Designing a minibinder for a divalent cation tolerance protein

How can a small helical protein grip a surface crowded with charge? This site on the divalent cation tolerance protein from Thermosporothrix mixes acidic side chains with lysines, histidines and a few hydrophobic residues, so a binder must pair charges while finding nonpolar surface to cover. All structures and binding outcomes here are computed, and none is measured.

Target: MTEETTGKSVINVVFTTDDEQEAWLISDELLNKRLISAVHVYSFRSRYWWKGELVSAQEWKVEAKTRVELYQEVEKRIKELHHYDTPEILAYPVERIHPRYKAWVEEETRQ

Starting binder, 72 residues: DARLRQIERDLLELRARVAGNPDLVRIPSLVIEMVRNARENLEGAPKERKARTLAGLTEKVRKLVEREEASQ

The two are predicted to dock like this:
């Protein structure tokens, strides 16, 4: 709907790592700094072409809700604690969101 | 195992350098726990992979500590 979309909006930030402990280290740092309101961490298997070969890997994905204004700081903190120098980090806007949930994300993240 | 022991020594030194910052000191403490767990519970190729990950993490921790010291 068109309810108050000006100003602040919520995003879903996603990053991945090949190490579960790193997923939690980064996630907990983001939560402790109030840069995100919640995380979902789950394992998945990936398969992709790399240098002419089909490679399989076990990875962990972290999805986190935050306000769009915090994206750059979230990205910076992920990069500071990720053992890859160029980790996969993506952000997706949340087009529709329950109003009470949106308020909660805003209340739990740094102003 | 020698690599993981060196990583642990480096992290202990880094933690000591930020002992006065309770928020920051938590980071090397957590990575030390990861190092100790790897030494106790992994062998062979999994241990070597973990050691490479932990070396990379340790360098990220070092940069955080150096930034904190520069801001003092």
């Amino acid at each position: 709907m068109t309810e108050e979309t000006t100003g602040k909006s919520v995003i879903n930030v996603v990053f991945t790592t090949d190490d579960e402990q790193e997923a939690w280290l980064i996630s907990d740092e983001l939560l402790n700094k109030r840069l995100i309101s919640a995380v979902h961490v789950y394992s998945f298997r990936s398969r992709y072409w790399w240098k002419g070969e089909l490679v399989s890997a076990q990875e962990w994905k972290v999805e986190a809700k935050t306000r769009v204004e915090l994206y750059q700081e979230v990205e910076k903190r992920i990069k500071e604690l990720h053992h890859y120098d160029t980790p996969e980090i993506l952000a997706y806007p949340v087009e529709r969101i329950h109003p009470r949930y949106k308020a909660w994300v805003e209340e739990e993240t740094r102003q | 195992d020698a690599r993981l022991r060196q990583i642990e020594r480096d992290l202990l030194e880094l933690r000591a350098r930020v002992a006065g910052n309770p928020d920051l000191v938590r980071i090397p403490s957590l990575v030390i726990e990861m190092v100790r767990n790897a030494r106790e519970n992994l062998e062979g190729a999994p241990k070597e992979r973990k050691a490479r990950t932990l070396a990379g993490l340790t360098e990220k921790v070092r940069k955080l500590v150096e930034r904190e010291e520069a801001s003092q």

The binder meets the target through its second and third helices. Mutations are always in the binder, and each variant is built on and compared with the template, the best design so far.

Problem: In what direction, if any, would D23G, K60R and R67L move predicted binding?

Solution: Sharply downward. In the template, Asp23 and Arg67 form salt bridges with the target's Lys33 and Glu80, while Lys60 hydrogen-bonds to the target's backbone at Lys79, His82 and Tyr84. Glycine and leucine cannot form salt bridges, and arginine may not fit where lysine does. Any of these could matter.

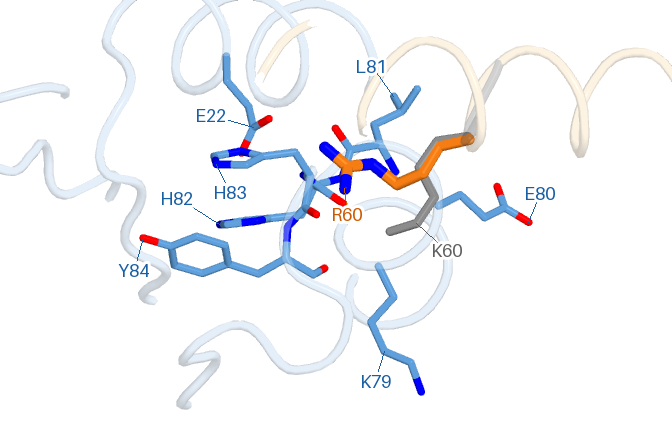
K60R overlaid on the template's pose near the target's Lys79, His82 and Tyr84, with the old side chain gray, the new one orange and target residues blue. The close-ups each come from a single predicted structure, whose polar contacts are dashed; some don't hold up in repeat predictions, and the text doesn't count them.

Problem: What happens to predicted binding in the K50A variant?

Solution: It falls steeply, and the model cannot place the binder reliably. Lys50 pairs with the target's Asp19. Alanine has neither the charge nor the reach, so this salt bridge is probably an anchor.

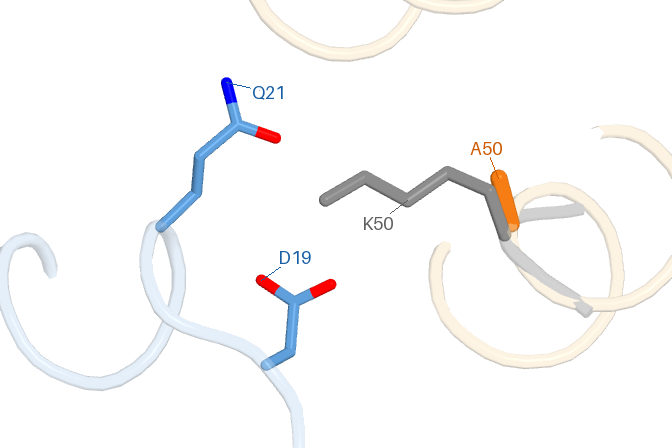
K50A overlaid on the template's pose, with the target's Asp19 and Gln21.

Problem: Do R26E, M34P and K60Y make the binder stickier in the model?

Solution: No, far less sticky. Arg26 and Met34 only graze the target, but glutamate reverses a charge and proline can break the second helix. Tyrosine also removes Lys60's amino group, which bonds to the target's backbone and Asp85. The effects cannot be separated.

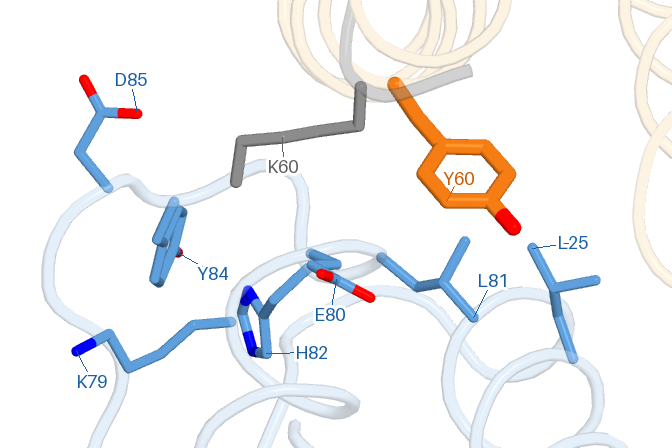
K60Y overlaid on the template's pose, with the target's Lys79, His82, Tyr84 and Asp85.

Problem: Does the variant with L57F, K60I and R67K enhance predicted binding?

Solution: No, it greatly reduces it. Leu57 rests against the target's Leu81 and His83, where phenylalanine may be too bulky. Lysine keeps the charge at 67, but isoleucine cannot make Lys60's side-chain hydrogen bonds. Lys60 is a recurring suspect, though never changed alone.

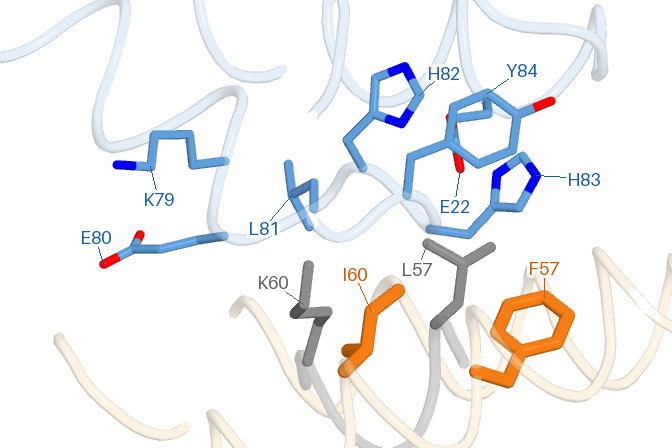
K60I and L57F, with the target's Glu80, Leu81, His82 and His83.

Problem: Which way would R26T move predicted binding?

Solution: Far downward. Arg26 only brushes the target's Asn32, so its contacts do not explain the loss. Its positive charge may suit the acidic surface nearby, or its long side chain may favor the helix.

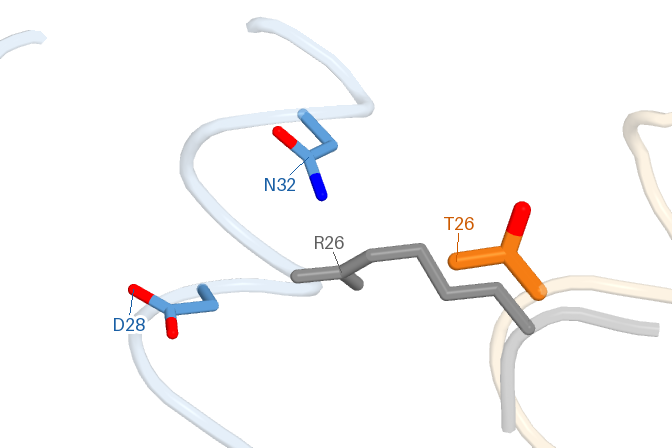
R26T overlaid on the template's pose, with the target's Asp28 and Asn32.

Problem: What happens to binding with D23S, L30F and G56E?

Solution: It likely drops a long way. Serine gives up Asp23's salt bridge to the target's Lys33, and phenylalanine adds bulk where Leu30 meets the target's Leu25. Gly56 has no lasting contact, but glutamate there adds charge facing a largely acidic partner. No single cause stands out.

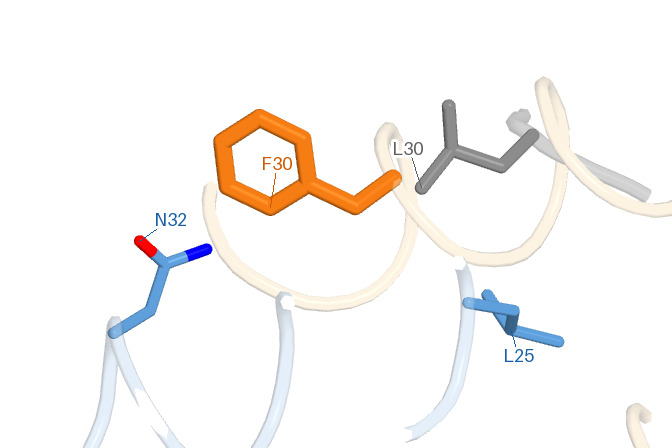
L30F overlaid on the template's pose, with the target's Leu25 and Asn32.

Problem: Is E13D expected to make the binder stickier?

Solution: Yes, stickier, and this variant becomes the template. Position 13, in the first helix, makes no steady target contact before or after. Elsewhere, the binder's Arg67 no longer sits close to the target's like-charged Lys76. That may ease repulsion, but the link to this mutation is unclear.

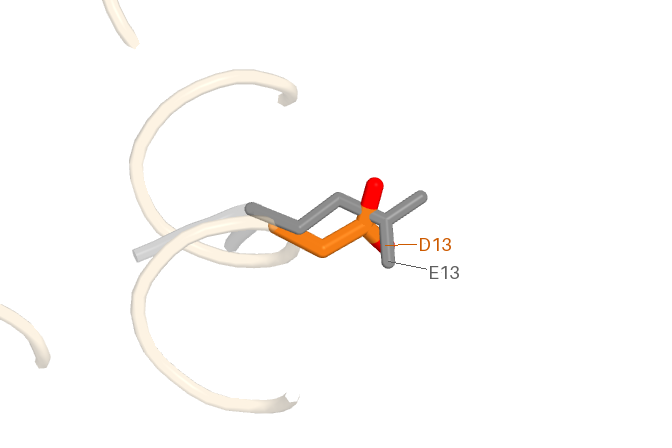
E13D, with no target residue close enough to draw.

Problem: Do L30F, N37S and R67F enhance binding in the model?

Solution: No, they reduce it severely, leaving no dependable pose. Phenylalanine at 67 cannot keep the salt bridge to the target's Glu80, and at 30 it may crowd the target's Leu25. Asn37 has only a glancing contact with the target's Gln21 to lose.

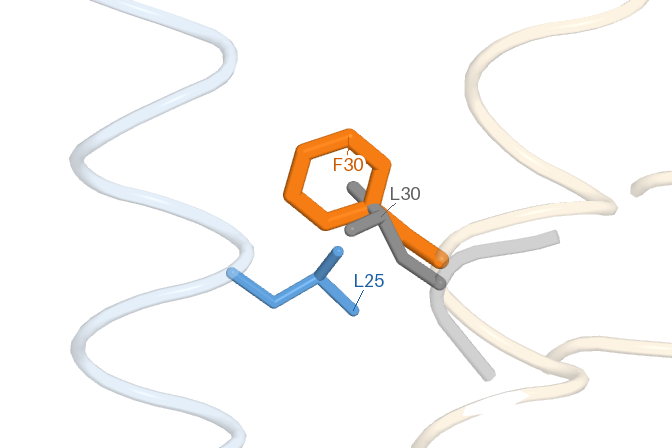
L30F overlaid on the template's pose, with the target's Leu25.

Problem: In what direction would R26L, N37T and R67Y move predicted binding?

Solution: Steeply downward. Arg26 and Asn37 lightly touch the target's Asn32 and Gln21, while Arg67 pairs with its Glu80. Removing two positive charges plausibly hurts against an acidic site, consistent with R26T.

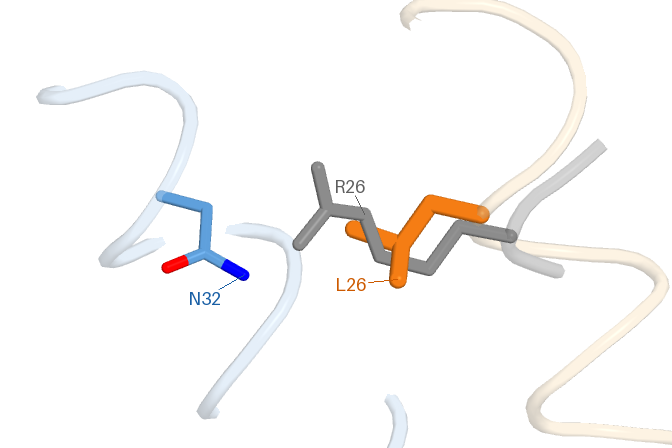
R26L overlaid on the template's pose, with the target's Asn32.

Problem: What happens to binding with L30H, N37D and L57I?

Solution: It likely goes up, and all three mutations join the template. His30 keeps leucine's contact with the target's Leu25. Asp37 turns a faint touch on the target's Gln21 into a hydrogen bond, which suits a carboxylate facing an amide. Ile57 lies against the target's Glu22, whereas Leu57 in the outgoing template meets its Leu25 and Leu81.

The binder's Arg26, Val31 and Lys60 also gain packing against the target's Asn32, Leu25 and Leu81, respectively. The helices may be seating more snugly, but no one mutation can take the credit.

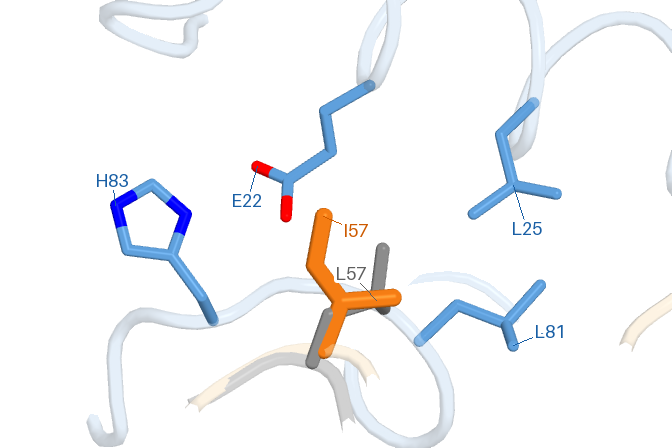
L57I, with the target's Glu22, Leu25, Leu81 and His83.

Problem: Does I27V make the modelled binder stickier?

Solution: No, much less sticky. Ile27 packs against the target's Glu29, and valine is just one carbon smaller. That extra reach appears to matter, even against a charged residue.

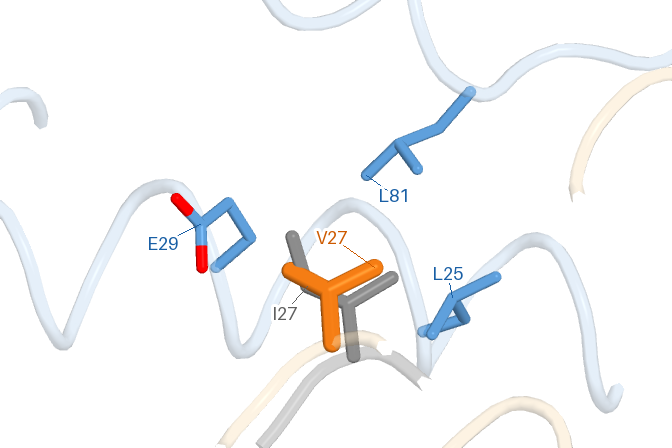
I27V overlaid on the template's pose, with the target's Leu25, Glu29 and Leu81.

Problem: Do R26A, D37S and K50I enhance predicted binding?

Solution: No, they reduce it drastically. Arg26 leans on the target's Asn32, Asp37 and Lys50 both hydrogen-bond to its Gln21, and Lys50 pairs with its Asp19. All three replacements are shorter and uncharged, which probably dismantles this network.

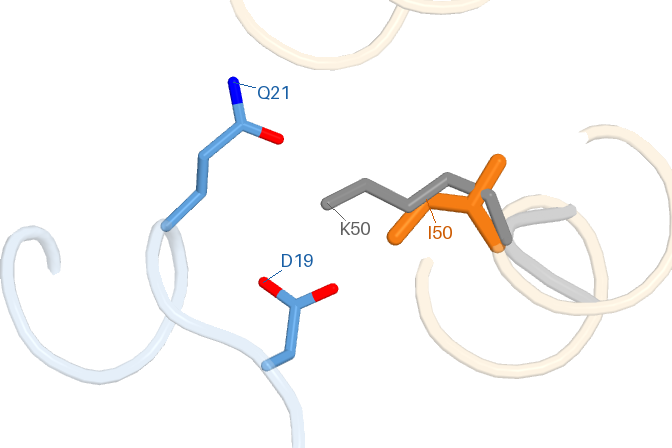
K50I overlaid on the template's pose, with the target's Asp19 and Gln21.

Problem: Which way would M34F, T53V and L64A move predicted binding?

Solution: Well downward. Met34 sits against the target's Gln21, Thr53 against its Asp19 and His83, and Leu64 against its Glu80 and Leu81. A rigid ring, a missing hydroxyl or a shortened side chain could each spoil the fit.

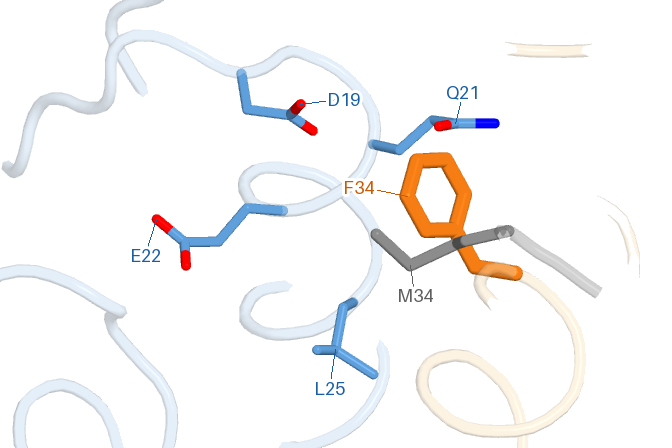
M34F overlaid on the template's pose, with the target's Asp19, Gln21, Glu22 and Leu25.

Problem: What happens to predicted binding with I27V, T53S and R67E?

Solution: It drops heavily. I27V does that alone, so the other mutations are hard to judge. Serine trims a methyl from the residue touching the target's Asp19 and His83, and Glu67 would be expected to repel the target's Glu80.

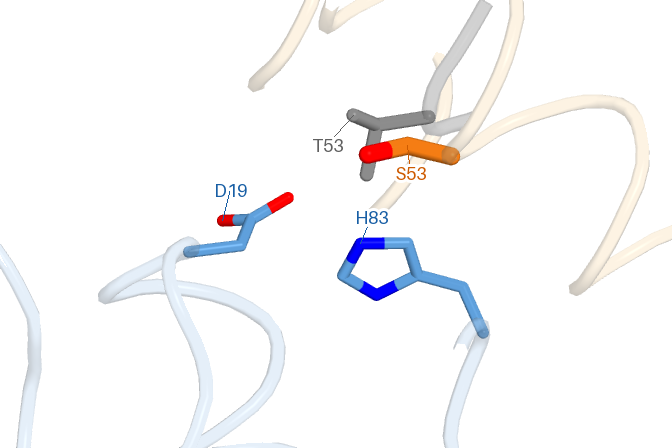
T53S, with the target's Asp19 and His83.

Problem: Is L64M predicted to make the binder stickier?

Solution: No, far less sticky. Leu64 covers the target's Glu80 and Leu81. Methionine is also hydrophobic, but it is unbranched and more flexible, which suggests that shape matters here.

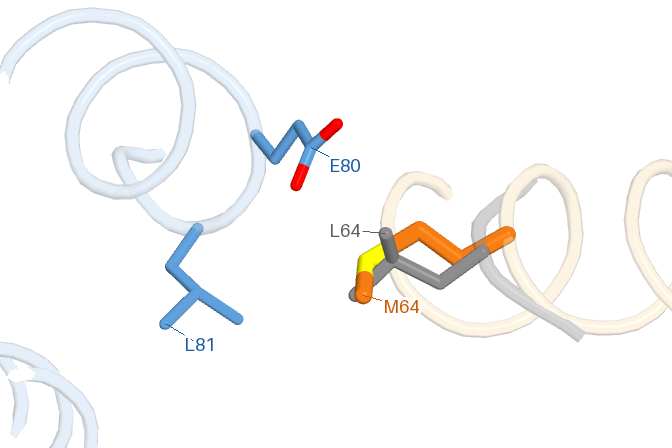
L64M, with the target's Glu80 and Leu81.

Problem: Do P28I and P46E enhance predicted binding?

Solution: Yes, they enhance it, and both are kept. Neither position contacts the target steadily, before or after. Replacing prolines may help the second and third helices hold their shape. The binder's Asp23 and Lys50 gain packing against the target's Lys33 and Asp19, while Leu64 loses touch with the target's Leu81.

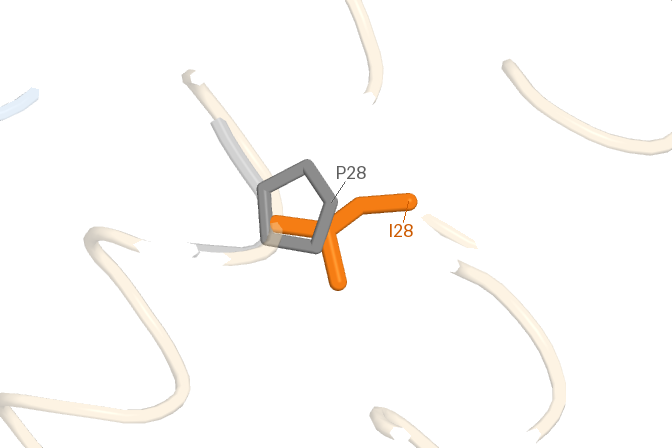
P28I, with no target residue close enough to draw.

The best design carries E13D, P28I, L30H, N37D, P46E and L57I, and is predicted to bind far better than the starting binder, with a confidently modelled interface.

Final binder: DARLRQIERDLLDLRARVAGNPDLVRIISHVIEMVRDARENLEGAEKERKARTLAGITEKVRKLVEREEASQ

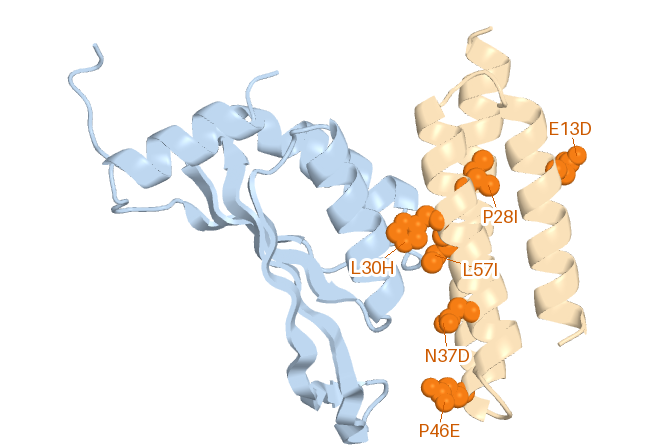
The final complex, with the target pale blue, the binder pale orange and side chains that differ from the start as orange spheres.

What does this target want from a binder? The predictions favor long, positive side chains facing its acids: Lys50 at the target's Asp19, Arg26 at its Glu29 and Arg67 at its Glu80, although Arg67 again lies near the target's Lys76 in the final model. They also favor Lys60 reaching the target's backbone, Asp23 pairing with its Lys33 and Asp37 accepting a hydrogen bond from its Gln21.

Among these polar contacts, the predictions favor closely fitted packing: Ile27 on the target's Glu29, Leu64 on its Glu80, His30 and Val31 on its Leu25, Met34 on its Gln21, Thr53 on its Asp19 and His83, and Ile57 on its Glu22.

The evidence is firmest for the binder's Arg26, Ile27, Lys50 and Leu64, where single mutations cause large predicted losses. The predictions argue against removing interface charges or assuming that a similar hydrophobic residue will do. Less firmly, they argue against phenylalanine or tyrosine at the interface and proline in the binding helices.